User: The target is a lipoyl-binding domain-containing protein from Pseudomonadota, or a domain of it: MSDIKAVTMPKIGLTMEEGTIAAWQVAEGDTVAPGQHIVDVEIEKSTNEVEARAAGVLRRQVAEEGEVLPVGGLMAVIAPADAGDVEIDAFIRNFKPVETA
The starting antibody Fv, numbered sequentially along each chain, is: VH: DVQLQESGPSLVKPSQTLSLTCSVTGDTNIDGESSWIRKFPGNRLEYMGYVIFKDKLYYNPSLKSRISITRDTSKNQYYLDLNSVTTEDTATYYCANNAPLYWGQGTLVTVSA VL: DIVLTQSPATLSVTPGNSVSLSCRASQSGSYMRHWYQQKSHESPRLLIKYIFIRESGIPSRFSGSGSGTDFTLSINSVETEDFGMYFCQQKVDKPLTFGGGTKLEIK

In silico complex, binder last:
Amino acid sequence: MSDIKAVTMPKIGLTMEEGTIAAWQVAEGDTVAPGQHIVDVEIEKSTNEVEARAAGVLRRQVAEEGEVLPVGGLMAVIAPADAGDVEIDAFIRNFKPVETA
Amino acid sequence: DVQLQESGPSLVKPSQTLSLTCSVTGDTNIDGESSWIRKFPGNRLEYMGYVIFKDKLYYNPSLKSRISITRDTSKNQYYLDLNSVTTEDTATYYCANNAPLYWGQGTLVTVSA
Amino acid sequence: DIVLTQSPATLSVTPGNSVSLSCRASQSGSYMRHWYQQKSHESPRLLIKYIFIRESGIPSRFSGSGSGTDFTLSINSVETEDFGMYFCQQKVDKPLTFGGGTKLEIK
């Protein structure tokens, strides 16, 4: 069972292919709760709030502000404070977004 | 759409600083990833670095203390300074933006005595 | 550093035939893999982003595939305008790196 959770670029429209990180609201090391607004993304010229879907710590802020990601692309990692860095880095390295858009 | 244009010297002497400007025009500004990439003789590409939102920087470790990337958002320009150049810095220099999707035409810089 | 090894270094093909260009990474990695084309005296052009997504305006004869360490650019029915250099790139980890390139030339 994995305690490591991906925060991914949301799919807003059926034909959407990618979005841009507009502004982070939390930093690495911050505790987050489900429903908490953690990042803004720009999709099709409008800004959208992304909320955490799991409790934990924001262990990695993988995508930088201004970075473009595909739908389902990895923006951040939420995990327990004591989760191993090697395990988290392997999760990021092997992450694969859903192929269908 | 976005268009990029490199400008600067085509010839630089060893030990000098290579300074290039990228001018960005079109329907966006330089808020995204603003990059410098060079192509050596023999077709090897090197990602030199970038500046991104809030002037966050990435520099290739191979260039660590020699490289500086800055920008002036009021002019829609960003800049490369490469200090202490040698003949091995002879390359075509590209500015690039957005992943990069948009590339300048490239400028050949020769480092020669 | 993630090293990208492209093979073959040169690929000779008769127009109309199909080819596959290989990019092998020294480490397994995620989807942040791109393919660029560069013709003589031109700037690189993004063809395929995120392994398999064709950039707008790129002909459908270009496709990308792969996972883990092995990535492929496929060109169905090569046309004369396709000859030139092809580079793979990774943005999985810093330093950001390119492959050494594959030259696609007429047979």
């Amino acid at each position: 069972m994995s305690d490591i959770k991906a925060v991914t670029m949301p799919k807003i429209g059926l034909t959407m292919e990618e979005g841009t990180i507009a502004a982070w609201q939390v930093a690495e090391g911050d505790t987050v709760a489900p429903g908490q607004h953690i990042v803004d993304v720009e999709i099709e010229k409008s800004t959208n709030e992304v909320e955490a879907r799991a409790a934990g710590v924001l262990r990695r802020q993988v995508a930088e502000e201004g970075e473009v990601l595909p739908v389902g692309g990895l923006m951040a990692v939420i995990a327990p404070a004591d989760a191993g860095d090697v395990e988290i880095d392997a999760f990021i390295r092997n992450f694969k977004p859903v192929e269908t858009a | 759409d976005v268009q990029l244009q490199e400008s600067g010297p085509s010839l630089v002497k060893p030990s000098q600083t290579l300074s290039l400007t990228c001018s960005v025009t079109g329907d966006t500004n330089i808020d995204g990833e603003s990059s410098w990439i060079r192509k050596f003789p023999g077709n090897r590409l090197e990602y030199m670095g970038y500046v991104i939102f809030k002037d966050k920087l990435y520099y290739n470790p191979s260039l660590k203390s020699r490289i500086s990337i800055t920008r002036d958002t009021s002019k829609n320009q960003y800049y490369l300074d490469l200090n202490s150049v040698t003949t091995e810095d002879t390359a075509t220099y590209y500015c690039a933006n957005n992943a990069p999707l948009y590339w300048g035409q490239g400028t050949l810089v020769t480092v020669s005595a | 550093d993630i090293v990208l090894t492209q093979s073959p270094a040169t690929l000779s093909v008769t127009p109309g035939n199909s080819v596959s260009l290989s990019c092998r990474a020294s480490q397994s990695g995620s989807y942040m893999r791109h393919w660029y084309q560069q013709k003589s005296h031109e700037s690189p052009r993004l063809l395929i982003k995120y392994i398999f997504i064709r950039e707008s305006g790129i002909p459908s004869r270009f496709s990308g595939s792969g996972s883990g360490t092995d990535f492929t650019l496929s060109i169905n029915s090569v046309e004369t305008e396709d000859f030139g250099m092809y580079f793979c790139q990774q943005k999985v980890d810093k330093p950001l790196t390119f492959g050494g390139g594959t030259k696609l030339e007429i047979k």

Model: All structures and binding effects here are model predictions, and experiments might show otherwise.

User: What does heavy-chain E33->Y do?

Model: It is predicted to weaken binding. Neither the start nor this CDR-H1 variant has a reliable pose, so contacts cannot explain why. The start remains the running best.

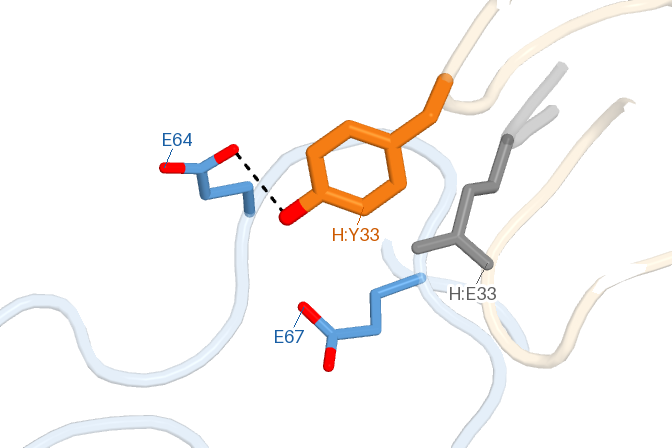
Heavy-chain E33->Y with target E64 and E67, showing the old side chain in gray, the new in orange and target residues in blue. These views use one predicted model apiece and draw its polar contacts as dashes; a bond that most other predictions lack is treated as absent in the text.

User: And heavy-chain I52->Y, in CDR-H2?

Model: This too is predicted to weaken binding. The larger, aromatic side chain leaves the pose unresolved and is dropped.

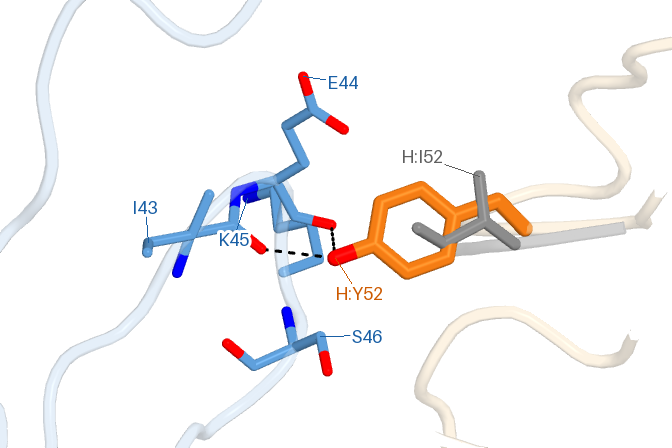
Heavy-chain I52->Y with target I43, E44, K45 and S46, the old binder overlaid on the new pose.

User: What about light-chain S30->F?

Model: Weaker binding is predicted. With either serine or phenylalanine at this CDR-L1 position, the antibody's placement is too uncertain to interpret.

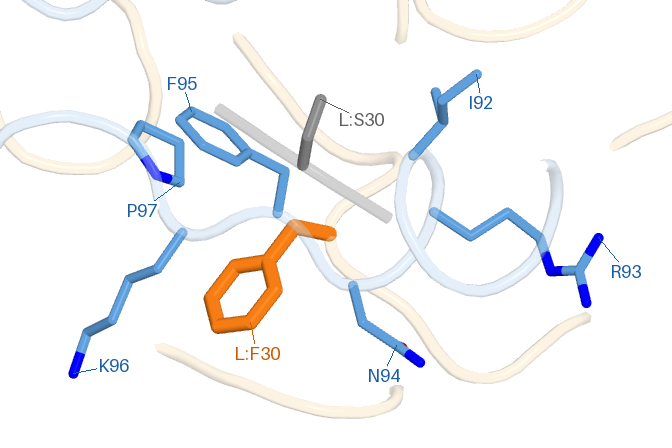
Light-chain S30->F with target residues I92 through P97.

User: How does heavy-chain F53->Y fare with light-chain S28->Y/G29->H/S30->V?

Model: The set is predicted to weaken binding. Adding a hydroxyl in CDR-H2 and bulk in CDR-L1 yields no dependable pose, so the start stands.

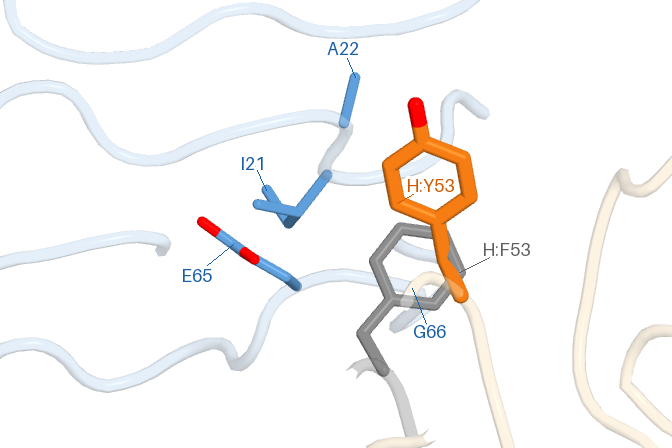
Heavy-chain F53->Y with target I21, A22, E65 and G66.

User: And heavy-chain E33->L/F53->P/L101->Y with light-chain V92->L?

Model: These swaps are predicted to strengthen binding and give the new running best. A defined pose emerges: heavy-chain P53 rests against target E65, and Y101, in CDR-H3, against target V68. Heavy-chain L33 grazes target G66, while light-chain L92 brushes target I92. Removing a negative charge near the target's glutamates may help, but no swap can be credited alone.

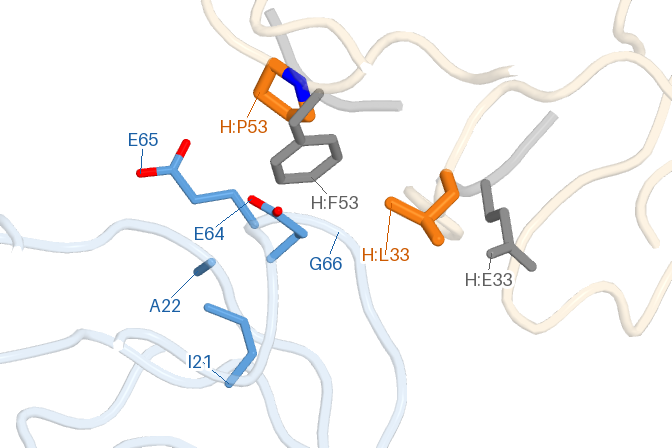
Heavy-chain E33->L/F53->P with target I21, A22, E64, E65 and G66.

User: What happens with heavy-chain N98->P?

Model: It is predicted to weaken binding sharply, and is discarded. The CDR-H3 asparagine lies against target V68, whereas the proline variant has no reliable pose. Proline restricts the backbone, which this version of the antibody may not accommodate.

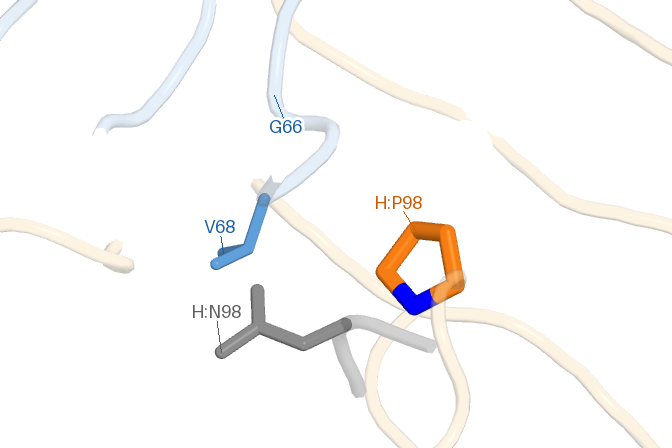
Heavy-chain N98->P with target G66 and V68, the variant overlaid on the earlier pose.

User: How about heavy-chain K54->F with light-chain F52->L?

Model: The pair is predicted to weaken binding, so neither is kept. Heavy-chain K54 forms a salt bridge with target E65, while light-chain F52 has no lasting contact. Afterward the pose is uncertain, plausibly because phenylalanine cannot replace that charge pairing.

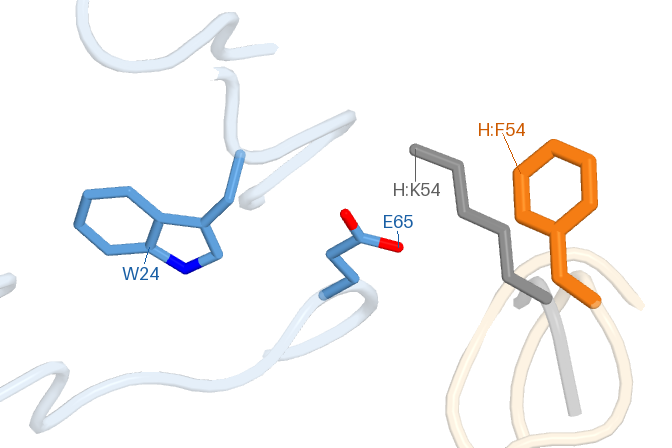
Heavy-chain K54->F with target W24 and E65.

User: What does heavy-chain P53->V do?

Model: The prediction is weaker binding. Proline sits against target E65, and valine leaves no clear pose. The ring may hold CDR-H2 in a suitable shape, and it stays.

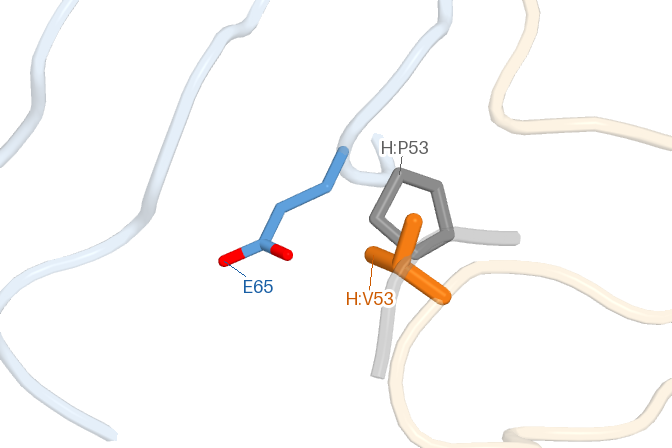
Heavy-chain P53->V with target E65.

User: And heavy-chain L57->T with light-chain S30->I/R33->L?

Model: Together they are predicted to strengthen binding, and all are carried forward. None of the new residues touches the target consistently, and light-chain position 30 loses a backbone hydrogen bond to target R93.

The gains lie elsewhere. Heavy-chain Y101 and light-chain Y50 now hydrogen-bond to target E18, and light-chain K49 forms a salt bridge with target E17. Light-chain E55 no longer sits near the like-charged target E18. This suggests an indirect improvement in how the antibody is seated.

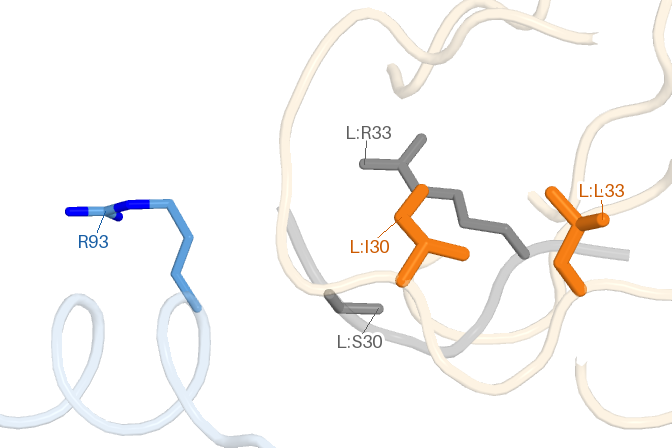
Light-chain S30->I/R33->L with target R93.

User: What about heavy-chain K56->R/Y101->E with light-chain Y31->R/Y50->F?

Model: This combination is predicted to weaken binding greatly and is rejected. In the running best, heavy-chain K56 pairs with target E64, and heavy-chain Y101 and light-chain Y50 hydrogen-bond to target E18. Light-chain Y31 lies against target P70, G73 and P97 and hydrogen-bonds to the L74 backbone.

The variant has no dependable pose. Phenylalanine lacks the bonding hydroxyl, and glutamate could repel target E18, but the individual costs are unknown.

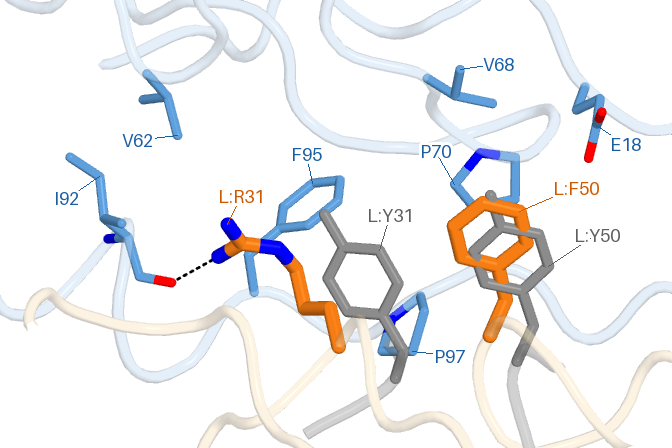
Light-chain Y31->R/Y50->F with target E18, V62, V68, P70, I92, F95 and P97.

User: How does heavy-chain I52->A fare?

Model: It is predicted to strengthen binding and joins the running best. Isoleucine presses against target E64, whereas alanine only skims target E65. Neighboring heavy-chain P53 gains contact with target G66, although light-chain F52 loses contact with target A101. The smaller side chain may let CDR-H2 settle closer.

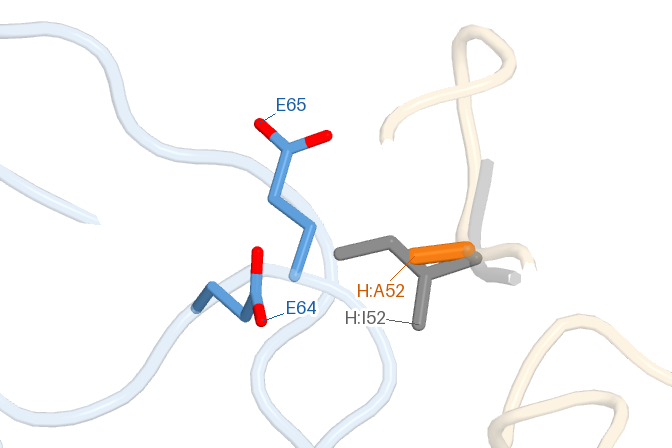
Heavy-chain I52->A with target E64 and E65.

User: And heavy-chain K54->L?

Model: Binding is predicted to weaken. The salt bridge to target E65 gives way to a glancing touch from leucine. This lone swap suggests that the positive charge matters, and lysine stays.

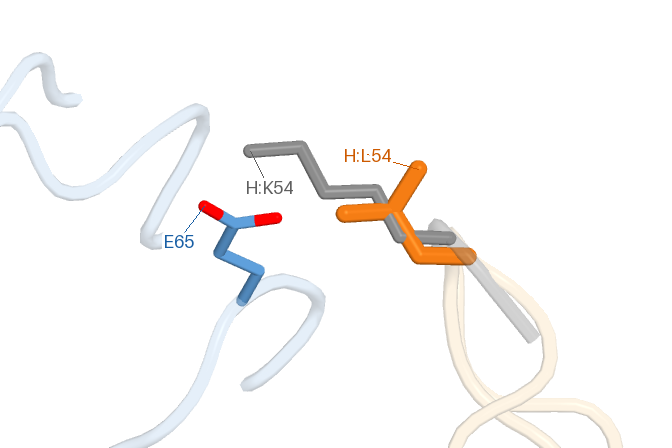
Heavy-chain K54->L with target E65.

User: What of heavy-chain Y50->F/P53->F with light-chain Y31->H/K49->H?

Model: Much weaker binding is predicted, with no reliable pose, so the set is dropped. Beforehand, heavy-chain Y50 hydrogen-bonds to target E64, and P53 meets target E65 and G66. Light-chain Y31 covers target P70, G73, F95 and P97, while framework K49 forms salt bridges with target E17 and E18. Phenylalanine cannot donate that hydrogen bond, and largely neutral histidine is a poor substitute for lysine's charge. Several losses probably add up.

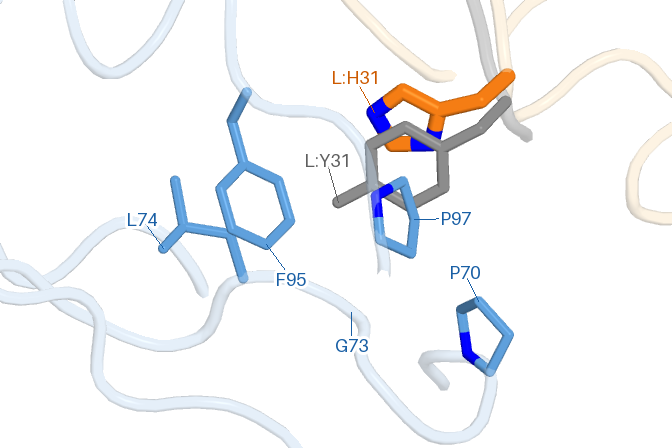
Light-chain Y31->H with target P70, G73, L74, F95 and P97, the variant overlaid on the earlier pose.

User: What does heavy-chain N98->P do alongside light-chain E55->N?

Model: The pair is predicted to strengthen binding, and both are kept. Heavy-chain N98 by now only grazes target V68, and proline fits against it more fully. Light-chain position 55 has no steady contact either way, though losing its negative charge may suit this acidic surface. Since proline fared badly earlier, its effect seems to depend on the accompanying swap or the intervening changes.

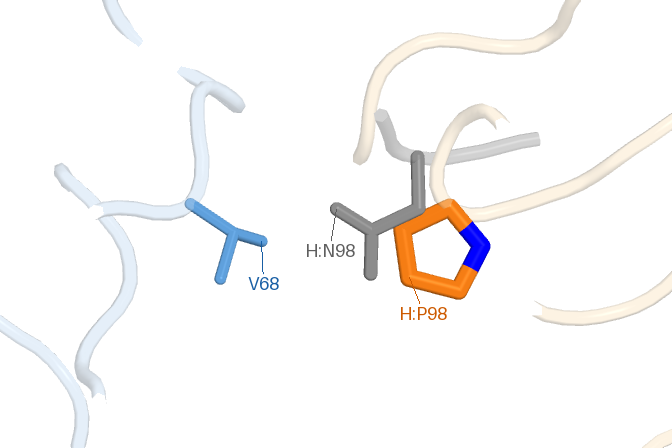
Heavy-chain N98->P with target V68.

User: And heavy-chain L33->W/P98->N with light-chain Y31->M/I53->V?

Model: These are predicted to weaken binding substantially, and none is retained. Heavy-chain W33 keeps leucine's contacts with target G66 and E67, adding E64 and a hydrogen bond to the E65 backbone. Light-chain K91 also reaches target E67.

However, light-chain M31 keeps only target P97 of the tyrosine's partners. Heavy-chain N98 and light-chain V53 loosen contact with target V68 and E17, respectively. Heavy-chain Y50 loses packing against target E64, as does light-chain K49 against E18. These losses apparently outweigh the gains.

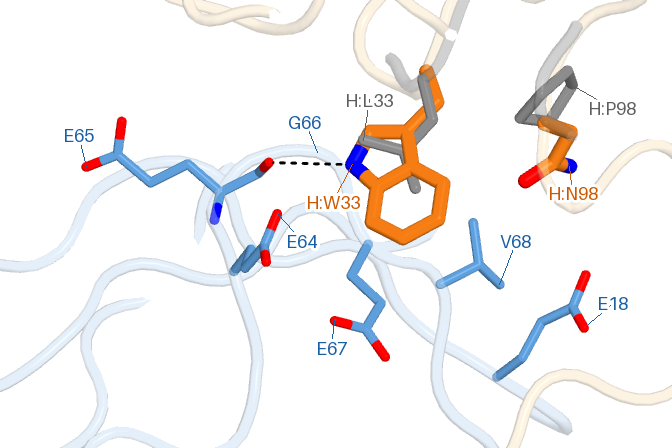
Heavy-chain L33->W/P98->N with target E18 and E64 through V68.

User: How about light-chain I53->K, in CDR-L2?

Model: Predicted binding is about unchanged, so isoleucine stays. It lies against target E17, which lysine merely brushes without forming a salt bridge, and light-chain K49 loses packing against target E18. A nearby opposite charge seems insufficient by itself.

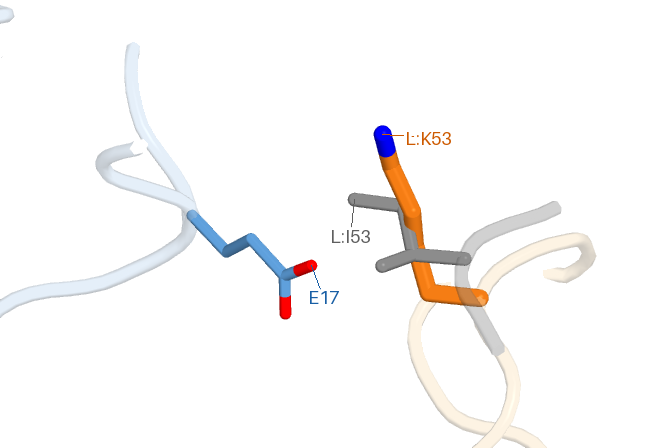
Light-chain I53->K with target E17.

User: And light-chain I30->S/F52->S/K91->Q?

Model: The trio is predicted to weaken binding and is set aside. Light-chain position 30 goes from no steady contact to hydrogen bonds with the backbone of target R93 and F95, while position 52 remains uninvolved. Light-chain K91, in CDR-L3, hydrogen-bonds to the target V68 backbone, but glutamine only grazes target E67.

Heavy-chain L33 and light-chain Y50 gain bonds to the backbone of target G66 and V68, respectively. Yet that tyrosine loses its bond to target E18, and light-chain Y31 and M32 lose target P70. The new bonds seem not to compensate for this shift.

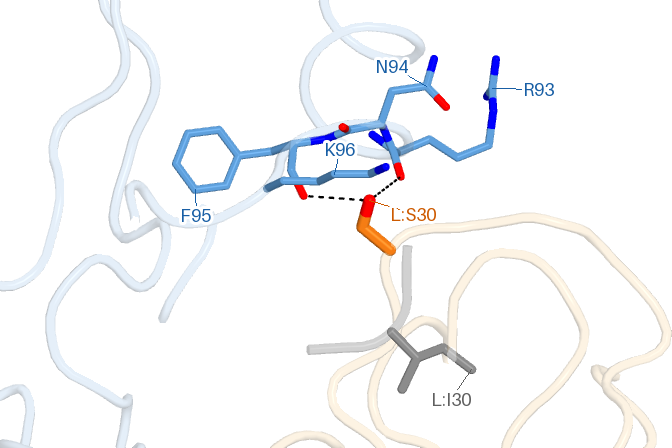
Light-chain I30->S with target R93, N94, F95 and K96.

User: Which design is best overall?

Model: It carries heavy-chain E33->L/I52->A/F53->P/L57->T/N98->P/L101->Y and light-chain S30->I/R33->L/E55->N/V92->L. It is predicted to bind far more strongly than the start, with moderate confidence in its interface.

Its sequence is: VH: DVQLQESGPSLVKPSQTLSLTCSVTGDTNIDGLSSWIRKFPGNRLEYMGYVAPKDKTYYNPSLKSRISITRDTSKNQYYLDLNSVTTEDTATYYCANPAPYYWGQGTLVTVSA VL: DIVLTQSPATLSVTPGNSVSLSCRASQSGIYMLHWYQQKSHESPRLLIKYIFIRNSGIPSRFSGSGSGTDFTLSINSVETEDFGMYFCQQKLDKPLTFGGGTKLEIK

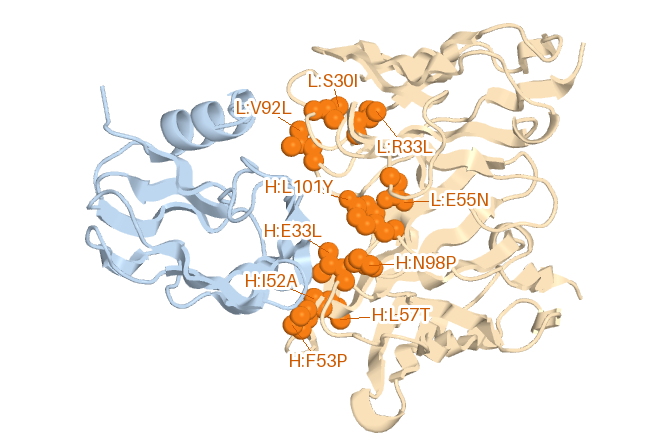
The whole final complex, with the target pale blue, the binder pale orange and side chains that differ from the start as orange spheres.

User: What does this target want from a binder?

Model: The predictions favor lysines and tyrosines around two acidic patches. Target E64 and E65 pair with heavy-chain K54 and K56 and light-chain K94, supported by heavy-chain Y50. Target E17 and E18 pair with light-chain K49, while light-chain Y50 and heavy-chain Y101 hydrogen-bond to E18. Heavy-chain D27 complements target K45.

Between the patches, the predictions favor close nonpolar packing: heavy-chain L33, P53 and P98 along target E65 to V68, with a small residue at heavy-chain 52. Light-chain Y31 and M32 cover the surface around target P70, and light-chain K91 bonds to the target V68 backbone.

They disfavor removing heavy-chain K54 or P53 and, judging only from grouped swaps, replacing the contacting tyrosines or placing acidic residues beside target glutamates. Proline at heavy-chain 98 is favored only in the later context, and extra contacts appear to offer little when established ones are lost.